# Engineering an antibody Fv against a HicB-like antitoxin

The target is a HicB-like antitoxin domain-containing protein, or possibly one domain of it: MENKTFTAVIHREDNLFVAECPEVGTISQGASIDEALENLKEATELYLEDFPMPQTGKPFITTFDTVSHG

The starting binder is an antibody Fv with a heavy and a light chain: VH: EVQLVESGGGLVQPGGSLRLSCAASGFDFSRRHMNWVRQAPGKGLEWVGQIQSESYGYTTHYAESVKGRFTISRDDSKNSLYLQMNSLKTEDTAVYYCARDVFRFNPLEYWGQGTTVTVSS VL: DIVMTQTPLSLSVTPGQPASISCKSSQSLYKIGSRTFLNWVLQKPGQSPQRLIYESSKRDSGVPDRFSGSGSGTDFTLKISRVEAEDVGVYYCMQFLSGATFGQGTKLEIK

The two are predicted to dock like this:
Amino acid sequence: MENKTFTAVIHREDNLFVAECPEVGTISQGASIDEALENLKEATELYLEDFPMPQTGKPFITTFDTVSHG
Amino acid sequence: EVQLVESGGGLVQPGGSLRLSCAASGFDFSRRHMNWVRQAPGKGLEWVGQIQSESYGYTTHYAESVKGRFTISRDDSKNSLYLQMNSLKTEDTAVYYCARDVFRFNPLEYWGQGTTVTVSS
Amino acid sequence: DIVMTQTPLSLSVTPGQPASISCKSSQSLYKIGSRTFLNWVLQKPGQSPQRLIYESSKRDSGVPDRFSGSGSGTDFTLKISRVEAEDVGVYYCMQFLSGATFGQGTKLEIK
Repeated sequence: MENKTFTAVIHREDNLFVAECPEVGTISQGASIDEALENLKEATELYLEDFPMPQTGKPFITTFDTVSHG
Repeated sequence: EVQLVESGGGLVQPGGSLRLSCAASGFDFSRRHMNWVRQAPGKGLEWVGQIQSESYGYTTHYAESVKGRFTISRDDSKNSLYLQMNSLKTEDTAVYYCARDVFRFNPLEYWGQGTTVTVSS
Repeated sequence: DIVMTQTPLSLSVTPGQPASISCKSSQSLYKIGSRTFLNWVLQKPGQSPQRLIYESSKRDSGVPDRFSGSGSGTDFTLKISRVEAEDVGVYYCMQFLSGATFGQGTKLEIK
């Protein structure tokens, strides 16, 4: 039995949360972060059933700042 | 291999009824939203309606042209989608296709071969 | 109700030449972040419809890279960089987030 790990990037748009999975390109919405994440898991499972992808390992996740010249 | 096979088409008189079936295989039917789309002879594609999966409460949506006359249902234990058509009109003459969504934001990815309904006197 | 309007409705192309099909929606299509949910479907003669493009520009599996989709808001374009005989058929744009609607179709023929 193999569990696969994917990244969820979640942000607010208006009154909804949007969740995206960068590894697969799937997307979802929900009224809460938890709902958006659950919907993203479902969308990703359904997509991968049709379009299987090899797992590439766990991502390293970080952030960085840029300088604006404005 | 994903398959969608429509059946139940035929000749029916105006005012009559007909029930179409779509047999699904090769995927988890119970988790997918399912659609009916039709095409009148020599015309373009017209969406008929959708039924959502069990986790979305089997909610149905219909094109205005068929509301009140057509009913979409499904039987997940039989991997089957249905279209009950009542009060048929000559304008309902078309090839009827079933089609599946991959997920909510990825619609109409795979289509069946179609079944022909002819409504005439 | 979102109306999808295609132009041209018929297109006759010399093999090897490019083709372009326009689709305009009556209002801005639903988008999430920068992603816009506009699809393109092809029906070849005597066949069932098949989806070619989803999310405005993403090709489905097995679709040749001579097909490209672009656009956002209300204006969308399907381009074929070099038309081949197997590309004949009727092309439909379609939106599906606010009820499903198809454009009228564009018939592509070889001359």

The site has a helical part and a strand part. In the helical part, acidic Glu38, Glu42, Glu45, Glu49 and Asp50 accompany hydrophobic Ala43, Leu46 and Tyr47, with Phe51 in the following loop. The strands present Val18 and the stretch from Gly25 to Gln29, along with Glu13 and Glu20.

Binder residues are labelled heavy or light, and all others belong to the target. Numbering is sequential along each chain. All structures here are predictions, and effects on binding are judged by scoring their interfaces, not by experiment. Each mutant is made from, and compared with, the best design so far, called the incumbent.

## The heavy-chain loops

With asparagine in place of heavy Arg32, the first mutant scores below the starting design. This CDR-H1 arginine lies against Leu46, hydrogen-bonds to its backbone and forms salt bridges with Glu49 and Asp50. A short, neutral asparagine is unlikely to do the same, although the mutant cannot be positioned reliably enough to describe its contacts.

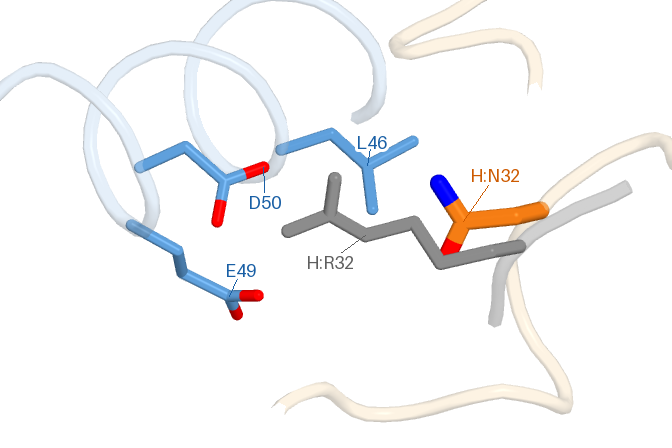
Asparagine (orange) in place of heavy Arg32 (gray), with target Leu46, Glu49 and Asp50 in blue. In every panel, a dashed line is a polar contact in that particular model; the discussion ignores those that don't recur across predictions.

Proline in place of heavy Arg104, in CDR-H3, is predicted to impair binding. The arginine only grazes Gln29, whereas proline rests on Ile27 and heavy Phe105 gains contact with Thr26. However, heavy Asp28 and heavy Arg32 lose their bonds to Glu49, and heavy Val102 leaves Tyr47. Proline restricts the backbone, so it may reshape the loop at the expense of the helical contacts.

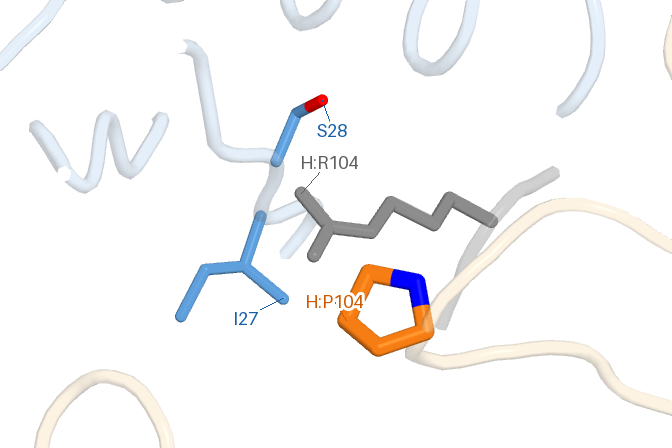
Proline in place of heavy Arg104 near target Ile27 and Ser28, with the old binder superimposed on the new pose.

Lysine in place of heavy Ser55, in CDR-H2, scores above the starting design. Serine hydrogen-bonds to Glu42, while lysine lies along that residue and forms salt bridges with it and Glu38. Its length and charge appear to suit this acidic patch. The mutant becomes the incumbent.

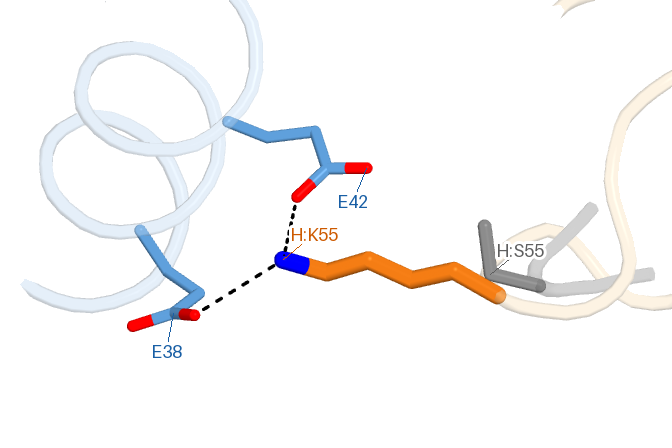
Lysine in place of heavy Ser55, with target Glu38 and Glu42.

## The light-chain loops and the acidic patches

Glycine in place of light Ser98, in CDR-L3, scores below the incumbent. Neither residue has a consistent contact with the target, yet heavy Phe105 loses its packing against Ile27. Added flexibility may unsettle the neighbouring loops, but the contacts do not establish a cause.

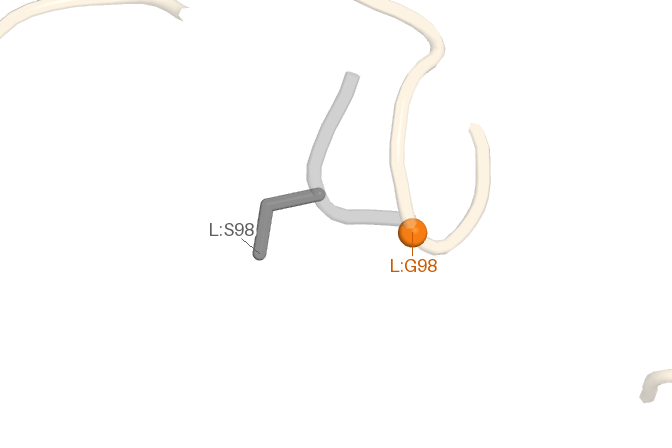
Glycine in place of light Ser98, with no target residue near enough to show.

The next mutant combines arginine in place of heavy Lys55 with leucine in place of light Tyr30, and it scores about level with the incumbent. Arginine stays against Glu42 but exchanges the lysine's salt bridges for hydrogen bonds to Asn39 and the Glu38 backbone. In CDR-L1, leucine gives up the tyrosine's hydrogen bond and packing with Gln29. This mutant alone cannot separate the two effects, and neither substitution is kept.

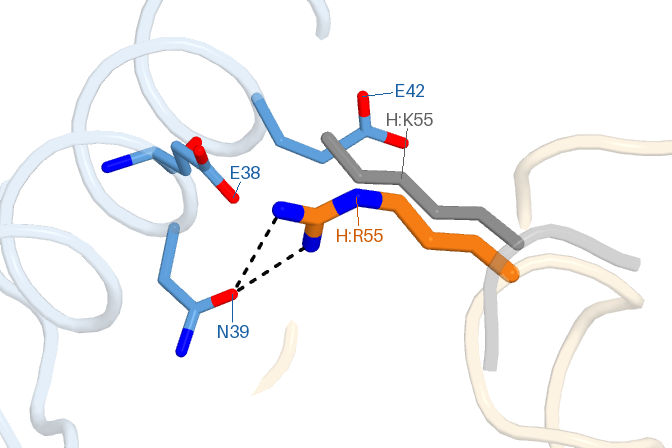
Arginine in place of heavy Lys55, with target Glu38, Asn39 and Glu42.

Lysine in place of heavy Arg32 is predicted to impair binding. It preserves the contact with Leu46 and the salt bridge to Asp50, but loses the bridge to Glu49 and the hydrogen bond to the Leu46 backbone. Positive charge alone therefore seems insufficient. Arginine's broad guanidinium group can engage several partners at once, which may explain why neither lysine nor asparagine matches it.

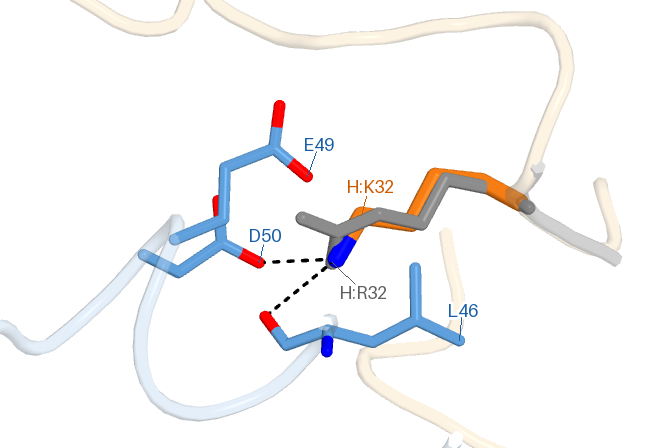
Lysine in place of heavy Arg32, with target Leu46, Glu49 and Asp50.

Arginine in place of heavy Lys55, now on its own, leaves predicted binding essentially unchanged. It contacts Glu42 and hydrogen-bonds to Asn39, without the lysine's salt bridges. Either long, basic side chain seems to serve, and the incumbent keeps lysine. Comparison with the earlier double mutant also suggests that replacing light Tyr30 costs little.

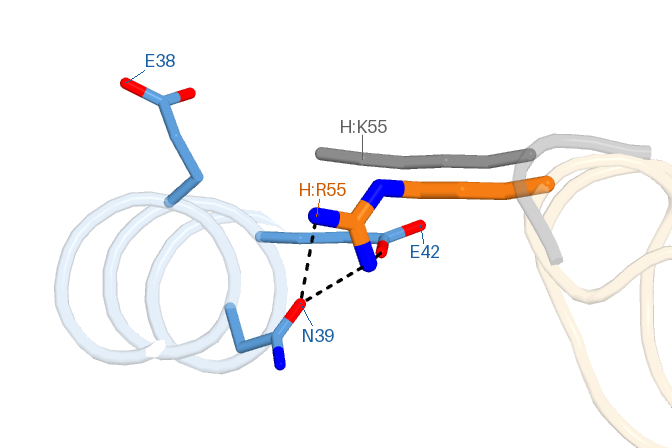
Arginine in place of heavy Lys55 as a single substitution, with target Glu38, Asn39 and Glu42.

With tryptophan in place of light Arg35, the mutant scores far below the incumbent. This CDR-L1 arginine pairs with Glu20, hydrogen-bonds to the Gly25 backbone and leans on Ile27. Tryptophan cannot form the salt bridge, and its rigid rings may fit poorly. That explanation rests on the old contacts, since the mutant's predicted placement is uncertain.

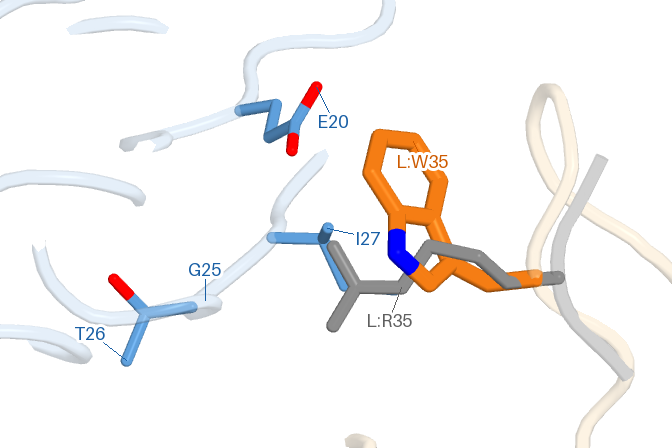
Tryptophan in place of light Arg35, with target Glu20, Gly25, Thr26 and Ile27.

Asparagine in place of heavy Asp28, in CDR-H1, scores on a par with the incumbent and is not adopted. Both residues hydrogen-bond to Glu49 through their own backbone. The substitution removes a negative charge near that glutamate, so any repulsion there appears to matter little.

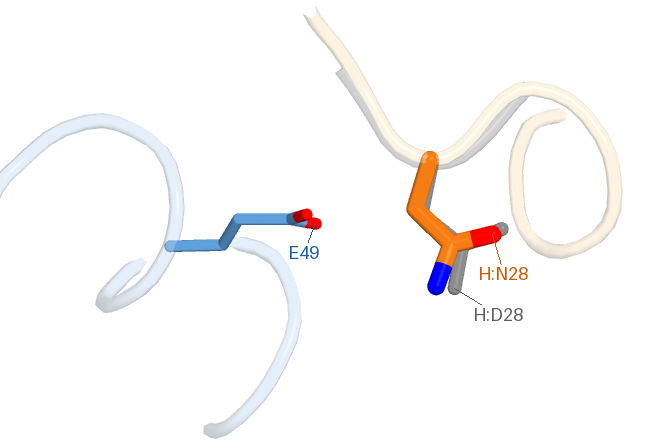
Asparagine in place of heavy Asp28, beside target Glu49.

## The hydrophobic centre and its flanks

Together, glutamate in place of heavy Gln52 and tyrosine in place of heavy Phe103 are predicted to improve binding. Heavy position 52, in CDR-H2, makes no lasting target contact in either form. In CDR-H3, the tyrosine ring stays against Thr26 and Ala43, trades Tyr47 for Leu46 in this model, and adds a hydrogen bond to the Ile27 backbone. Meanwhile, light Tyr30 loses its hydrogen bond to Gln29.

A hydroxyl that satisfies a backbone group amid hydrophobic packing is a plausible source of the gain, but neither substitution is tested alone, so neither can take the credit. Both pass into the new incumbent.

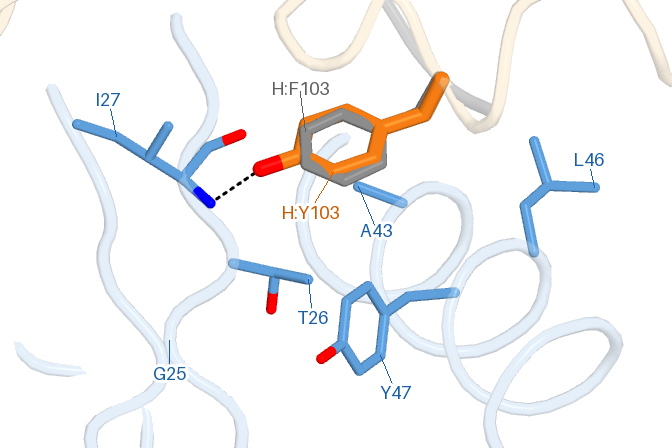
Tyrosine in place of heavy Phe103, with target Thr26, Ile27, Ala43, Leu46 and Tyr47.

Isoleucine in place of light Gly33, in CDR-L1, is predicted to impair binding severely. The glycine backbone hydrogen-bonds to Glu13, whereas isoleucine merely brushes His11, Glu13 and Glu20. Farther away, heavy Tyr56 exchanges a hydrogen bond to Glu42 for packing against Asn39, heavy Arg31 gains a salt bridge to Glu42, and heavy Glu109 leaves Phe51. The branched side chain probably hinders the loop's close approach and shifts the wider interface.

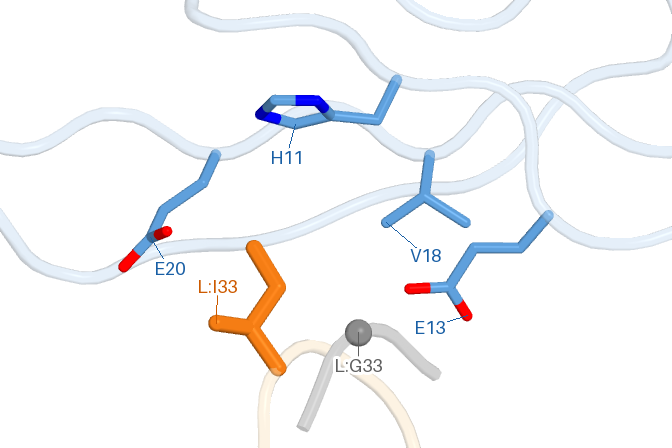
Isoleucine in place of light Gly33, with target His11, Glu13, Val18 and Glu20.

A mutant with lysine in place of heavy Glu109, in CDR-H3, scores above the incumbent and succeeds it. Glutamate touches Phe51 but holds a negative charge close to Asp50, while lysine packs against both. Heavy Arg31 gains salt bridges with Glu42 and Glu49, and heavy Val102 reaches Asp50, although the hydrogen bonds from heavy Asp28 to Glu49 and heavy Tyr56 to Glu42 disappear. The lysine forms no salt bridge itself, so the benefit may come from a better charge match and the accompanying rearrangement.

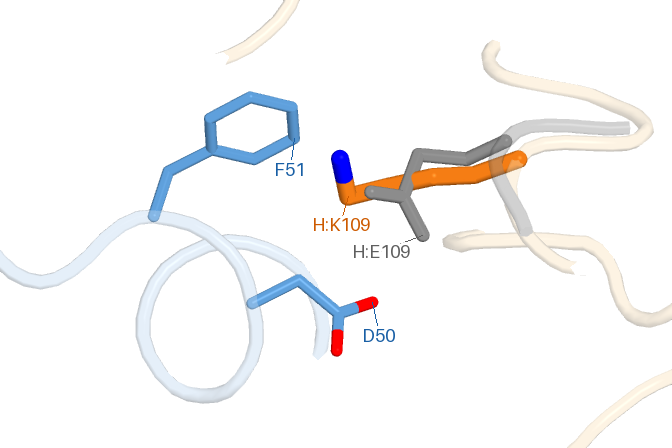
Lysine in place of heavy Glu109, with target Asp50 and Phe51.

Tyrosine in place of light Ile32 makes little difference to predicted binding. Both side chains cover Val18 and Ile27 from CDR-L1. Tyrosine hydrogen-bonds to Gln29 where isoleucine packs against it, and heavy Tyr103 gains packing with Ile27. The position seems to tolerate a larger residue that preserves the hydrophobic contact, but the incumbent retains isoleucine.

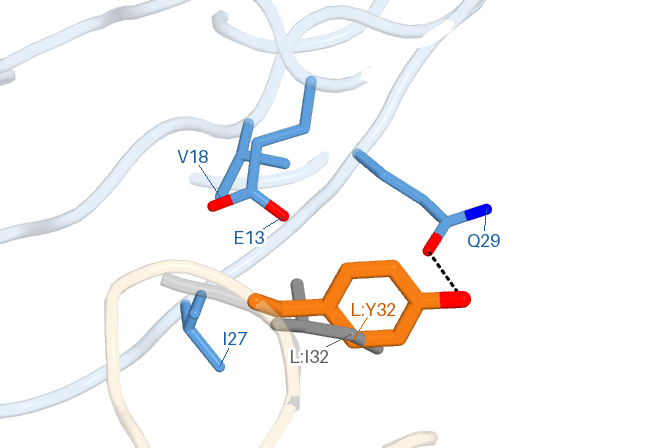
Tyrosine in place of light Ile32, with target Glu13, Val18, Ile27 and Gln29.

## CDR-H3 and the surroundings of target Asp50

With tryptophan in place of heavy Arg100 and lysine in place of heavy Val102, the mutant scores far below the incumbent. The original arginine forms a salt bridge with Asp50, and the valine sits against Tyr47 and Asp50. No dependable arrangement emerges for the mutant complex. The loss of the bridge, the bulk of tryptophan or a charge in the valine's place could each contribute.

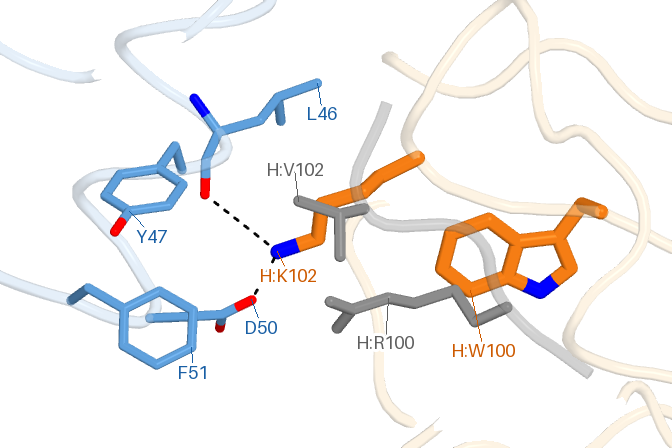
Tryptophan in place of heavy Arg100 and lysine in place of heavy Val102, with target Leu46, Tyr47, Asp50 and Phe51.

Tyrosine in place of heavy Phe105 scores about the same as the incumbent and is not kept. Phenylalanine lies across Ile27, Ser28 and Gln29. Tyrosine keeps only the Ile27 packing and hydrogen-bonds to Gln29, while heavy Arg104 loses its own bond to that residue. The added hydroxyl thus appears to exchange contacts without a net gain.

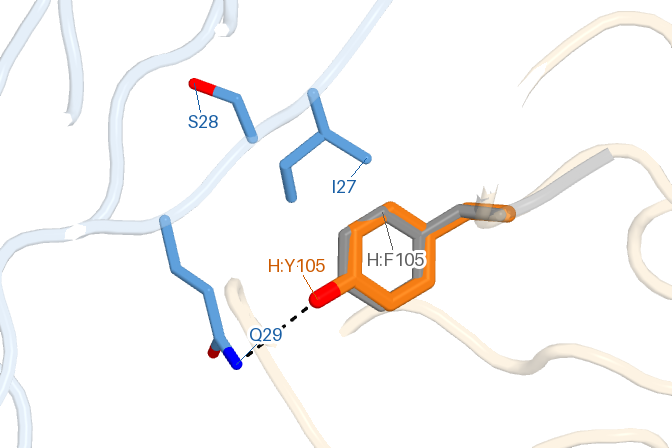
Tyrosine in place of heavy Phe105, with target Ile27, Ser28 and Gln29.

Tyrosine in place of heavy Arg32 is predicted to impair binding greatly. The ring still meets Leu46, but the backbone hydrogen bond and the salt bridges to Glu49 and Asp50 are gone. Heavy Arg31 also loses its bridge to Glu49, heavy Val102 its contact with Asp50, and light Tyr54 its contact with Phe51. As with asparagine and lysine, the likely shortfall is arginine's combination of reach, charge and hydrogen bonding.

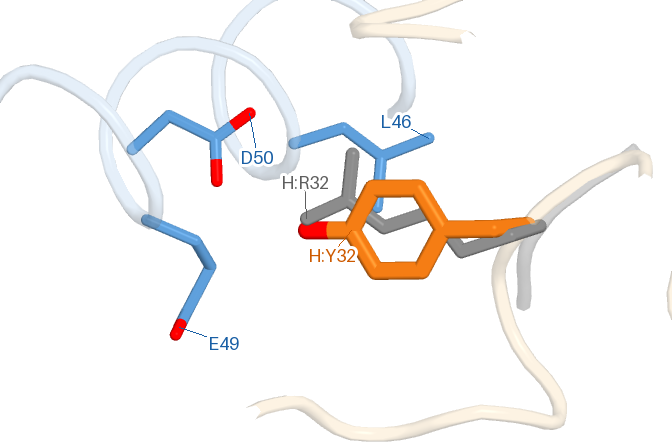
Tyrosine in place of heavy Arg32, with target Leu46, Glu49 and Asp50.

Threonine in place of light Ser61, in CDR-L2, scores roughly level with the incumbent, which stands. Serine only skims Phe51, and threonine is similarly marginal beside Asp50 and Phe51. Heavy Lys55 gains a hydrogen bond to the Glu38 backbone without evident benefit. A conservative change at the rim seems to have little influence.

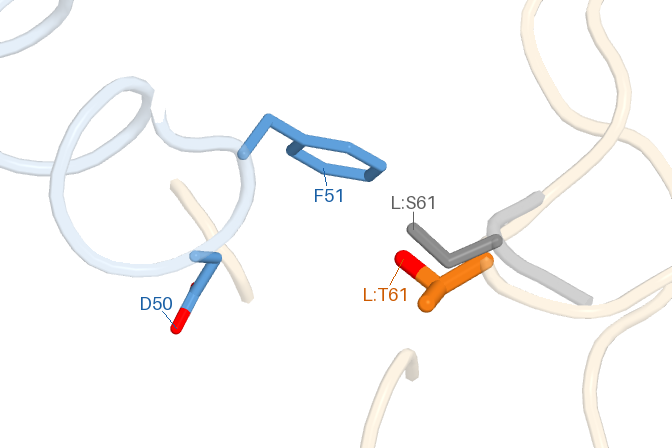
Threonine in place of light Ser61, with target Asp50 and Phe51.

## The whole interface

The best design overall is the last incumbent: VH: EVQLVESGGGLVQPGGSLRLSCAASGFDFSRRHMNWVRQAPGKGLEWVGQIESEKYGYTTHYAESVKGRFTISRDDSKNSLYLQMNSLKTEDTAVYYCARDVYRFNPLKYWGQGTTVTVSS VL: DIVMTQTPLSLSVTPGQPASISCKSSQSLYKIGSRTFLNWVLQKPGQSPQRLIYESSKRDSGVPDRFSGSGSGTDFTLKISRVEAEDVGVYYCMQFLSGATFGQGTKLEIK

It carries glutamate in place of heavy Gln52, lysine in place of heavy Ser55, tyrosine in place of heavy Phe103 and lysine in place of heavy Glu109, with the light chain unchanged. It scores far above the starting design, and its interface is predicted with confidence.

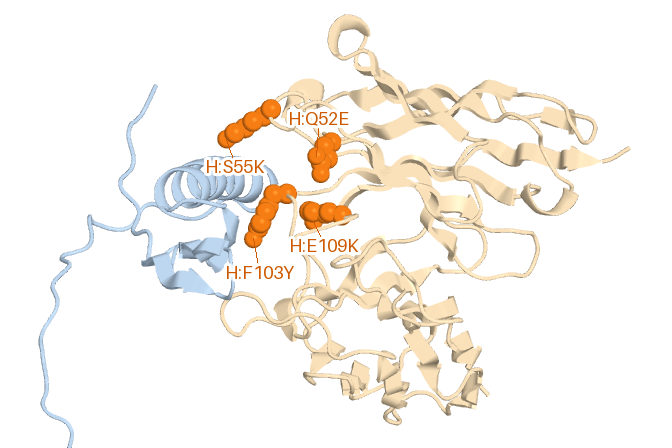
The final complex, with the target in pale blue, the binder in pale orange and the substituted side chains as orange spheres.

Against this target, the predictions favor basic side chains along the acidic helical face. Heavy position 32 prefers arginine to every alternative tried, heavy position 55 accepts lysine or arginine, and heavy position 109 prefers lysine to glutamate. Heavy Arg31 and heavy Arg100 supply further salt bridges.

At the centre, the favored design packs with heavy Val102 and aromatic rings at heavy positions 103 and 105. Heavy Tyr103 is supported only in company with heavy Glu52, while heavy position 105 takes phenylalanine or tyrosine. Over the strands, the models favor isoleucine or tyrosine at light position 32, glycine at light position 33 and arginine at light position 35.

The predictions argue against aromatic replacements for the salt-bridging arginines, bulk at light Gly33, and backbone-altering choices such as proline at heavy position 104 or glycine at light position 98. They give little reward for a new hydrogen bond that merely displaces an existing contact.